Side-chain substitutions in an antibody Fv against an ester cyclase

The target is an ester cyclase from Pseudomonadota: MSTAELATRLQTERQAVETLYRAFSENNPDLVDSVLAADWDDIPLAPGQGQGPEGIKPIIRSLADAFPDVRIVIHDMVQAPGQVAVRAEITGTHLGELFGIAATGKQVSFRLHEFHALENGRVVTTWHMEDWFGLFLQLGQFPQA

The starting Fv, with heavy (HC) and light (LC) chains each numbered sequentially: VH: QVQLVQSGAEVKKPGSSVKVSCKASGYNFERSLTHWVRQAPGQGLEWMGWILVIKGKLQYNEKFKGRVTITADKSTSTAYMELSSLRSEDTAVYYCARMDIIGSYWGQGTTVTVSS VL: DIQMTQSPSSLSASVGDRVTITCKASQNIGIKLAWYQQKPGKAPKSLISSYYGSQSGVPSRFSGSGSGTDFTLTISSLQPEDFATYFCQQQGDARKTFGQGTKVEIK

A model of the two together, with the target as the first chain:
Amino acid sequence: MSTAELATRLQTERQAVETLYRAFSENNPDLVDSVLAADWDDIPLAPGQGQGPEGIKPIIRSLADAFPDVRIVIHDMVQAPGQVAVRAEITGTHLGELFGIAATGKQVSFRLHEFHALENGRVVTTWHMEDWFGLFLQLGQFPQA
Amino acid sequence: QVQLVQSGAEVKKPGSSVKVSCKASGYNFERSLTHWVRQAPGQGLEWMGWILVIKGKLQYNEKFKGRVTITADKSTSTAYMELSSLRSEDTAVYYCARMDIIGSYWGQGTTVTVSS
Amino acid sequence: DIQMTQSPSSLSASVGDRVTITCKASQNIGIKLAWYQQKPGKAPKSLISSYYGSQSGVPSRFSGSGSGTDFTLTISSLQPEDFATYFCQQQGDARKTFGQGTKVEIK
């Protein structure tokens, strides 16, 4: 792979991941269809989340319902061919129900760390971790068991 | 680019009302909180309230309870702040702003002068 | 509401001086504090967010520090364009509150 081909691949893969996060920040779930593989594997699935691109769309909507001003801010992106690691942060104002917690009016920010595997310019697997504990500390309450 | 453009200066008599407009562009107005903040001459910033169009939610500073009304028009991306029963101490520059953790954008300000 | 107490209310300084301004929150806000600069007749300008540090185009001589309830804005070497009023603002709640401001004047 030439230096020019590598640079183009890395740019394409970066733009795919940025578009995935934009689907969340814009509450525009259909954006994921251009950047996720049909068999995309989200690890782990949230309770009740369906497989693939159609499965994440309700999650995007639910996050925007809880945080109408949600933004995913990318702090770092580390790339190799077919691999993208993201150090990001989810920000918003808690103005809708989340995990059974009524709106608190708190402005929040919590960490999102993800690894993406890509094939043919599309994300095929995402491994993700959110700092939910840090979020609940900011809200001043935890979900009931 | 993100821009907030406010209506022009107003001169008002005590006891009357003023309505200031704030037209937003360059961002999703419906999903962003629009804040109103005022500043009396030589004084600090005083938060008046916010509105969020998509949820139909708002919150007021209790200091202005009963006198401030914040509204918005989704079709024109315009927020409004109306202050009633004006007093001389309401003389101030009134700002609309989009404020969040990652940054803020302010309108140019609207000077409201209340004098007999 | 989260009360913000800012000090001093004014100060006089010369070009090249190191200036510090303090801000105290009535409750723990973590690192969620912003600093604004305001010049006469202008809207406030975002200067520093504790979450994002300095805003785009802000000179490196401006720095913020602190967490919990006690915060400091430092200007390491004051320049002629820095004579302005500075405000802190808590970023922990959508109900915004501001410090009363610190006017930095030329000596």
């Amino acid at each position: 792979m030439s230096t020019a081909e590598l640079a183009t691949r890395l740019q394409t893969e970066r733009q795919a991941v940025e578009t995935l996060y934009r689907a969340f920040s814009e509450n525009n779930p259909d954006l994921v269809d251009s950047v996720l593989a049909a068999d995309w594997d989200d690890i782990p699935l949230a309770p009740g989340q369906g497989q693939g691109p159609e499965g994440i769309k309700p999650i995007i909507r639910s996050l925007a319902d809880a945080f109408p001003d949600v933004r995913i801010v990318i702090h770092d992106m580390v790339q190799a061919p077919g691999q993208v690691a993201v150090r990001a942060e989810i920000t918003g104002t808690h103005l809708g129900e989340l995990f059974g917690i009524a709106a608190t009016g708190k402005q929040v920010s919590f960490r999102l760390h993800e690894f993406h595997a890509l094939e043919n310019g599309r994300v095929v697997t995402t491994w993700h971790m959110e700092d939910w504990f840090g979020l609940f500390l900011q809200l001043g309450q935890f979900p009931q068991a | 680019q993100v821009q907030l453009v406010q209506s022009g200066a107003e001169v008002k008599k005590p006891g009357s009302s003023v309505k200031v407009s704030c037209k937003a562009s360059g961002y999703n107005f419906e999903r962003s909180l629009t804040h109103w903040v005022r500043q009396a001459p030589g004084q600090g910033l005083e938060w008046m309230g916010w509105i969020l169009v998509i949820k139909g939610k708002l919150q007021y500073n209790e200091k202005f309870k009963g006198r401030v009304t914040i509204t918005a028009d989704k079709s024109t991306s315009t927020a409004y702040m109306e202050l009633s029963s004006l007093r001389s101490e309401d003389t101030a520059v009134y700002y609309c702003a989009r404020m969040d953790i990652i940054g803020s954008y302010w309108g140019q300000g609207t000077t409201v002068t209340v004098s007999s | 509401d989260i009360q913000m107490t800012q000090s001093p209310s004014s100060l006089s300084a010369s070009v090249g001086d190191r200036v510090t301004i303090t801000c105290k929150a009535s409750q723990n806000i973590g690192i969620k504090l912003a600093w604004y600069q305001q010049k006469p007749g202008k809207a406030p300008k975002s200067l520093i967010s504790s979450y994002y540090g300095s805003q785009s185009g802000v000179p490196s001589r401006f720095s913020g520090s602190g967490s919990g309830t006690d915060f400091t804005l430092t200007i390491s070497s004051l320049q002629p364009e820095d004579f302005a009023t500075y405000f802190c603002q808590q970023q922990g709640d959508a109900r915004k509150t501001f410090g009363q401001g610190t006017k930095v004047e030329i000596k």

All structures here are computed, and every verdict on binding comes from a prediction rather than a measurement.

The first trial changes HC Leu33 to Tyr in CDR-H1 and comes out far behind the starting design in the prediction. The leucine only grazes target Asp69, Thr93 and Leu95. With tyrosine, the complex cannot be modelled reliably. The ring may be too bulky for this spot, though no new contacts are available to confirm it. The starting design remains the template, the design on which the next trial is built.

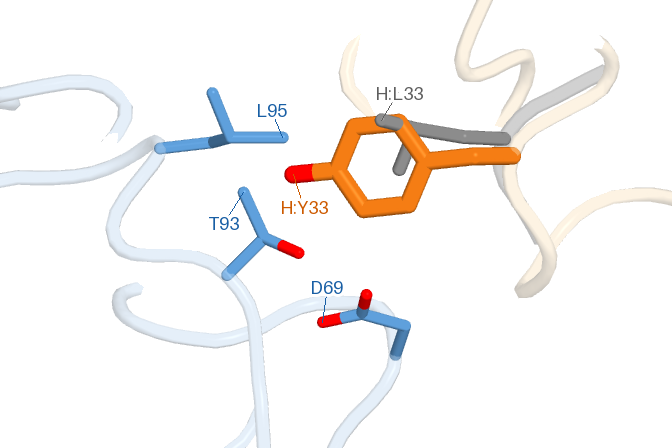
HC Leu33 to Tyr, laid onto the template's pose, with the old side chain in gray, the new one in orange, and target Asp69, Thr93 and Leu95 in blue. Only one of the repeated predictions is pictured each time, with dashes for its possible hydrogen bonds; the text follows the consensus of the predictions, so the two can differ.

HC Leu33 to Phe, combined with LC Lys32 to Gln in CDR-L1, is predicted to be strongly deleterious. In the template, the lysine hydrogen-bonds to target Gln138 and the backbone of target Gln107. Again the variant finds no dependable binding mode. A ring at HC position 33 is a plausible cause, but the shorter, uncharged glutamine may contribute.

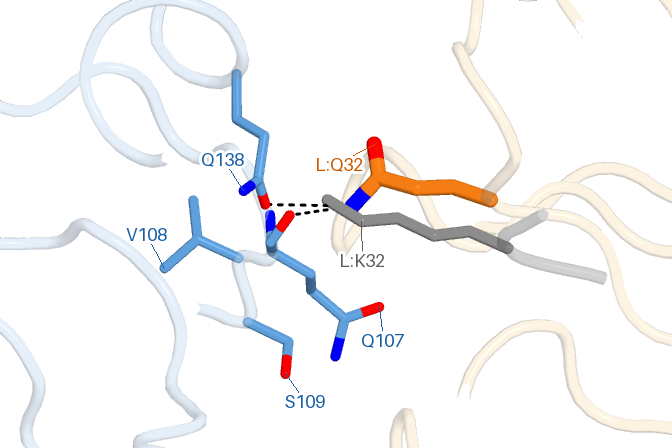
LC Lys32 to Gln, with target Gln107, Val108, Ser109 and Gln138.

Changing HC Arg31 to Trp in CDR-H1 is expected to reduce affinity. The arginine hydrogen-bonds to the backbone of target Ser25 and Pro68, although it lies near the like charge of target Arg71. Tryptophan instead rests against target Asn27, Ala64 and Pro68, and HC Lys55 loses its packing against target Asp65. Charge relief and new packing apparently fail to repay the lost interactions.

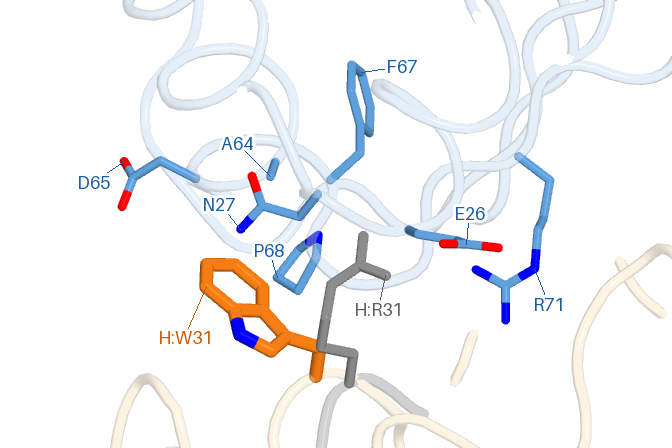
HC Arg31 to Trp, with target residues including Asn27, Ala64, Pro68 and Arg71.

HC Ser32 to Thr, next door in the same loop, is predicted to be neutral. Serine has no persistent target contact, and threonine, larger by a methyl group, merely brushes target Arg71. LC Lys32 gains packing against target Gln138 without evident benefit, and the substitution is not kept.

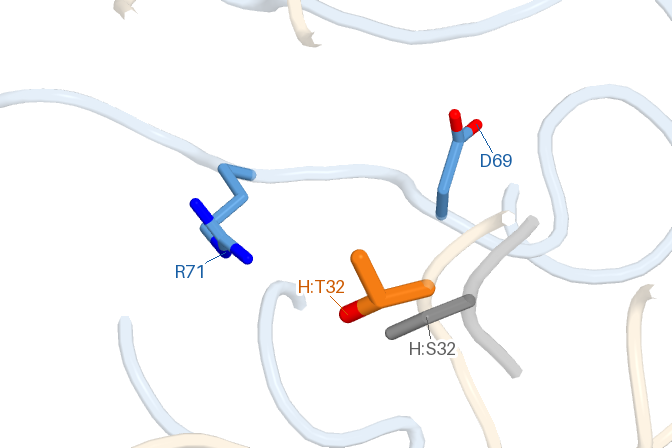
HC Ser32 to Thr, with target Asp69 and Arg71.

The next trial pairs HC Leu33 to Val with HC Arg98 to Thr in CDR-H3, and it comes out far behind in the prediction. HC Arg98 sits near target Arg71, so removing its charge might seem helpful, yet no trustworthy complex emerges. The arginine may support its loop, or valine may fit poorly; this pair cannot separate the two effects.

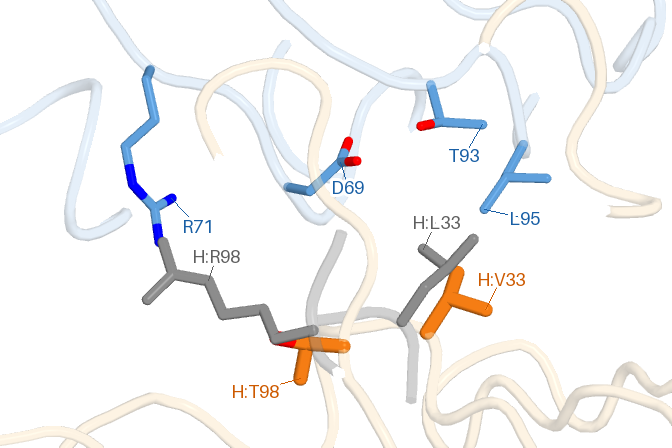
HC Leu33 to Val and HC Arg98 to Thr, with target Asp69, Arg71, Thr93 and Leu95.

Together, HC Lys55 to Ile in CDR-H2 and LC Tyr51 to Ala in CDR-L2 are expected to enhance affinity. The lysine lies against target Asp65 and Pro68 and hydrogen-bonds to the backbone of the former. Isoleucine contacts target Pro68 and Leu95, a nonpolar pair suited to a branched hydrocarbon. Alanine gives up the tyrosine's packing against target Glu89 and Ser109.

Elsewhere, HC Lys57 settles against target Leu95 and HC Ile101 against target Ser109, while HC Arg31 loses its bond to target Ser25 and LC Tyr52 its packing with target His75. A better nonpolar match may explain the gain, but neither substitution can be credited alone. Both enter the template.

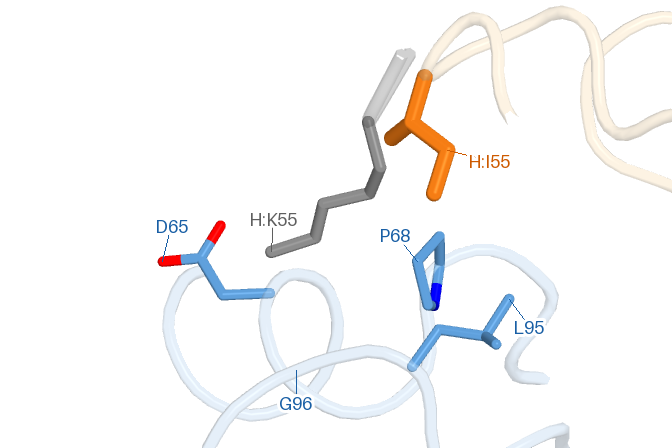
HC Lys55 to Ile, with target Asp65, Pro68, Leu95 and Gly96.

HC Arg31 to Leu, made alongside HC Ile102 to Leu in CDR-H3, is predicted to be highly deleterious. In this template the arginine lightly touches target residues 25 to 27, Pro68 and Asp69, whereas leucine leans on target Glu26. HC Leu102 keeps the isoleucine's contact with target Val73 and adds target Thr91. HC Lys57 loses its packing against target Leu95, but these modest shifts do not explain so large a setback.

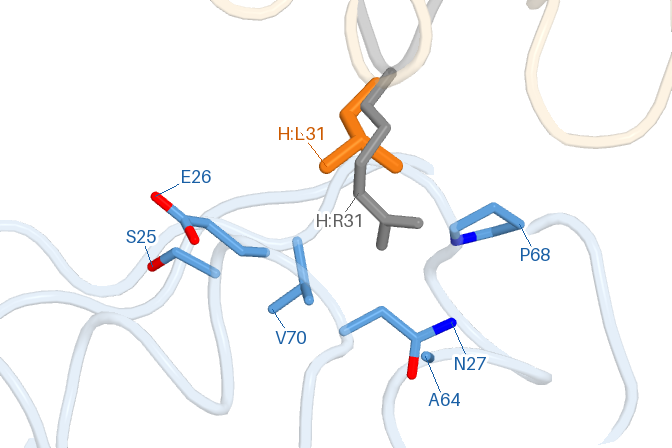
HC Arg31 to Leu, with target residues including Ser25, Glu26, Asn27 and Pro68.

A variant carrying LC Lys32 to Tyr and, in CDR-L3, LC Gln91 to Asn comes out behind in the prediction. Tyrosine trades the lysine's hydrogen bond to target Gln138 for one to the backbone of target Ser109, and packs against both residues. Either amide at LC position 91 only skims target Gln107. The lysine's bond or charge may be worth more than the added packing, though its role is not isolated.

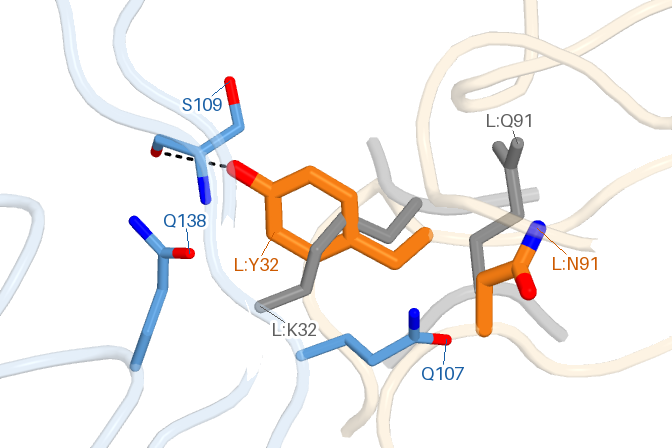
LC Lys32 to Tyr and LC Gln91 to Asn, with target Gln107, Ser109 and Gln138.

On its own, HC Leu33 to Val is expected to reduce affinity sharply. Both side chains pack against target Asp69, so the visible differences lie elsewhere. HC Ile101 gains contact with target Thr91, but HC Lys57 parts from target Leu95 and LC Lys32 loses its bond to target Gln138. Since a smaller side chain fares badly as well as larger ones, leucine's particular shape may help seat the whole Fv.

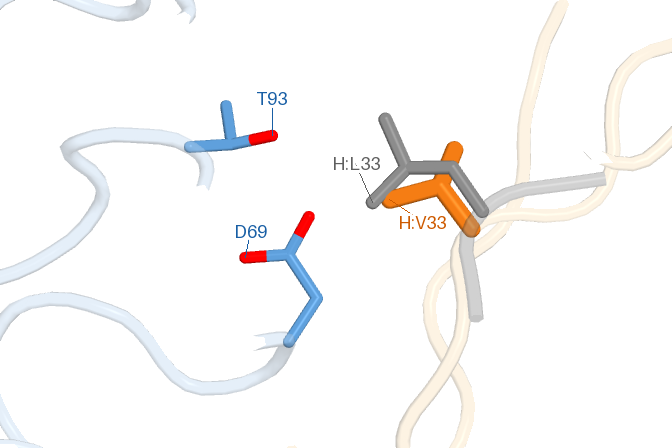
HC Leu33 to Val, with target Asp69 and Thr93.

Combining HC Leu33 to Asn with LC Gly92 to Tyr in CDR-L3 leaves the design far behind in the prediction. Asparagine, close to leucine in size but polar, gives up the packing against target Asp69 and just reaches target Gln107. The tyrosine preserves glycine's backbone bond to target Gln107 and adds packing and a hydrogen bond with target Lys106.

HC Ile101 gains contact with target Thr91, and LC Lys32 a bond to target Ser109. However, HC Trp50 leaves target Leu95, and HC Leu52 slides from target Pro68 to Asp69. Disruption of this nonpolar patch may outweigh all the additions.

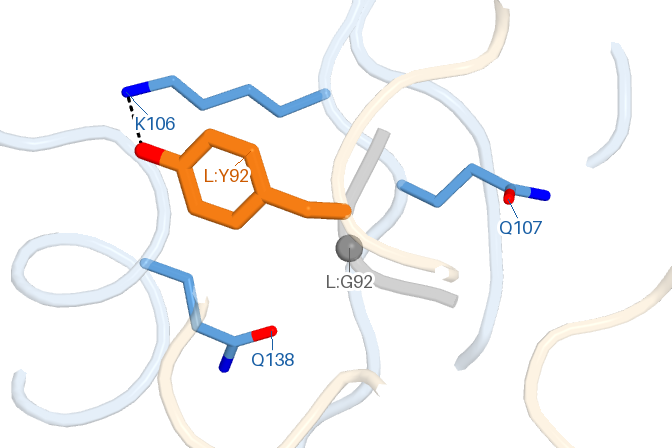
LC Gly92 to Tyr, with target Lys106, Gln107 and Gln138.

HC Ile102 to His is predicted to be beneficial. Isoleucine lies against target Val73, whereas histidine hydrogen-bonds to Glu89 on a target strand. An imidazole can donate a hydrogen bond to a carboxylate, which neither isoleucine nor leucine can do, and this probably accounts for the gain. The histidine joins the template.

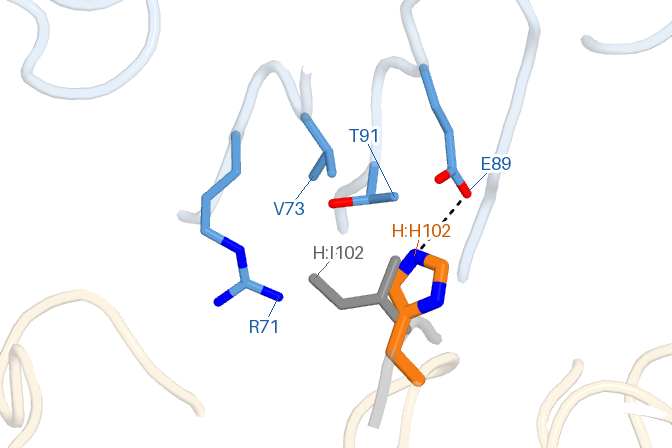
HC Ile102 to His, with target Arg71, Val73, Glu89 and Thr91.

At the adjacent CDR-H3 position, HC Ile101 to Leu comes out level in the prediction. Isoleucine here packs against target Gln107, while leucine makes only glancing contact with target Thr91, Gln107, Val108 and Ser109. The exact branching seems to matter little, and the template keeps isoleucine.

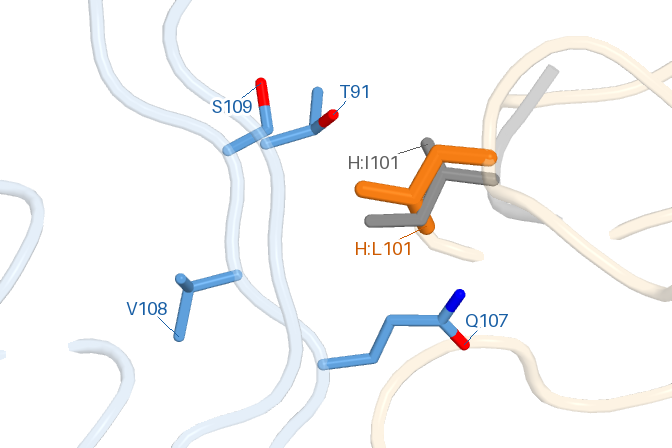
HC Ile101 to Leu, with target Thr91, Gln107, Val108 and Ser109.

When HC Ile101 to Leu is accompanied by HC Gly56 to Asp in CDR-H2, affinity is expected to stay about the same. Neither glycine nor aspartate engages the target steadily. Packing at HC position 101 moves from target Gln107 to Ser109, and HC Arg31 comes to rest on target Glu26. Both positions appear to tolerate these substitutions, but neither is carried forward.

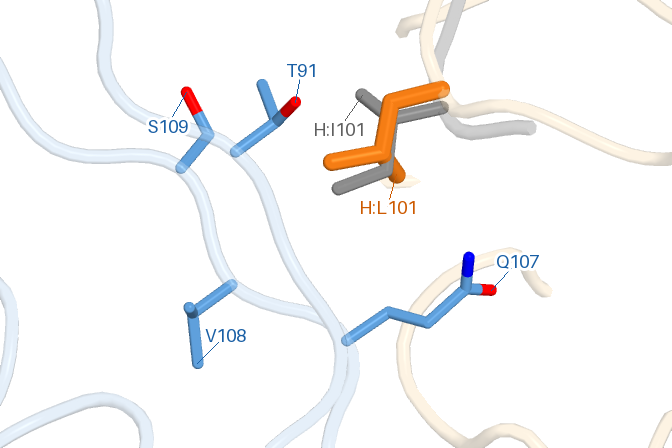
HC Ile101 to Leu, shown beside target Thr91 and Gln107 through Ser109.

HC Ile55 to Arg with LC Gly92 to Pro is predicted to be severely deleterious. Arginine retains the contact with target Pro68 and bonds to the backbone of target Asp65, much as the original lysine does. Proline keeps the backbone bond to target Gln107, and HC Leu33 gains packing against target Thr93. However, LC Lys32 loses its hold on target Val108 and Gln138, and the salt bridge from LC Asp93 to target Lys106 breaks. A rigid proline may distort the LC loops, although the arginine could share the blame.

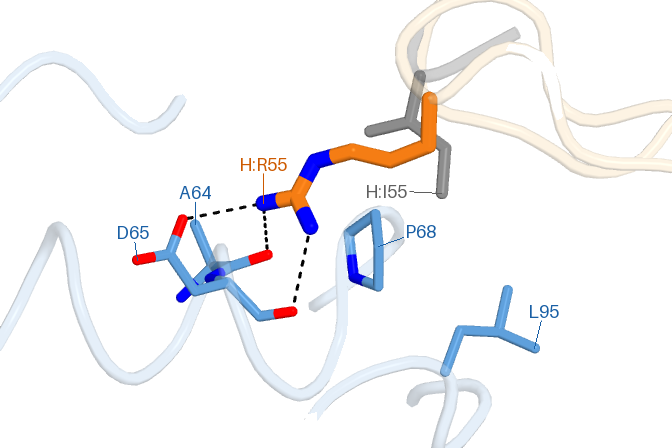
HC Ile55 to Arg, with target Ala64, Asp65, Pro68 and Leu95.

In CDR-H2, HC Leu52 to Tyr is expected to reduce affinity greatly. Like leucine, tyrosine packs against target Pro68, and it adds a bond to that residue's backbone and contact with target Asp69. HC Arg31 gains packing with target Glu26 and Asn27, and HC Lys57 bonds to the backbone of target Leu95. Yet HC Ile55 loses target Pro68 and LC Lys32 loses target Val108, suggesting that the larger ring displaces better-fitting contacts.

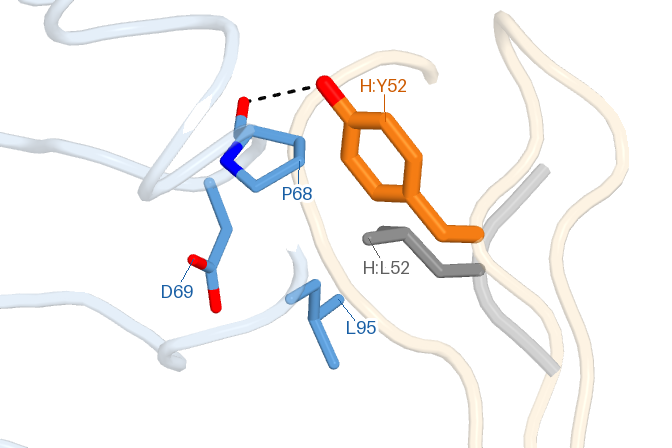
HC Leu52 to Tyr, with target Pro68, Asp69 and Leu95.

The best design carries HC Lys55 to Ile, HC Ile102 to His and LC Tyr51 to Ala. It comes out far ahead of the start in the prediction, with a confidently modelled interface. Its sequence is: VH: QVQLVQSGAEVKKPGSSVKVSCKASGYNFERSLTHWVRQAPGQGLEWMGWILVIIGKLQYNEKFKGRVTITADKSTSTAYMELSSLRSEDTAVYYCARMDIHGSYWGQGTTVTVSS VL: DIQMTQSPSSLSASVGDRVTITCKASQNIGIKLAWYQQKPGKAPKSLISSAYGSQSGVPSRFSGSGSGTDFTLTISSLQPEDFATYFCQQQGDARKTFGQGTKVEIK

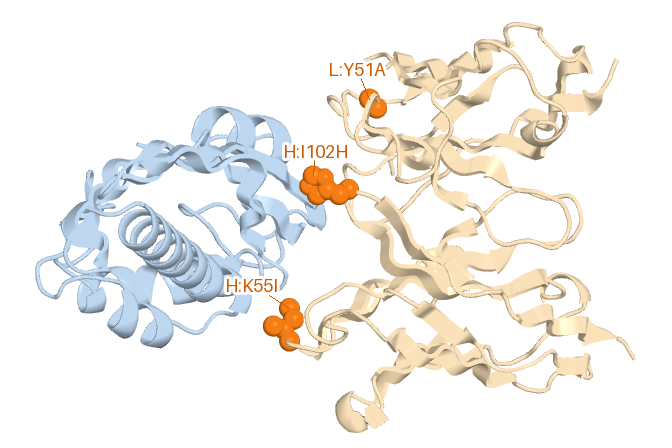
The final complex, with the target in pale blue, the binder in pale orange and the side chains that differ from the start as orange spheres.

Against this target, the predictions favor nonpolar cover for target Pro68 and Leu95, supplied by HC Trp50, Leu52 and Ile55, with HC Lys57 packing alongside. They favor leucine at HC position 33, beside target Asp69. Along the target's strands they favor polar partners: a hydrogen-bonding histidine at HC position 102 for target Glu89, and salt bridges from HC Asp100 to target Arg71 and from LC Asp93 to target Lys106. The backbones of LC Gly92 and Ala94 pair with target Gln107 and Gly105, while LC Lys96 and Lys32 bond to target Gln107 and the helical Gln138, respectively.

The predictions disfavor every replacement tried for HC Leu33, as well as tryptophan at HC position 31 and tyrosine at HC position 52. Replacing LC Lys32, LC Gly92 or HC Arg98 is also suspect, though only on the evidence of paired substitutions. Above all, they discourage adding contacts at the expense of those already in place.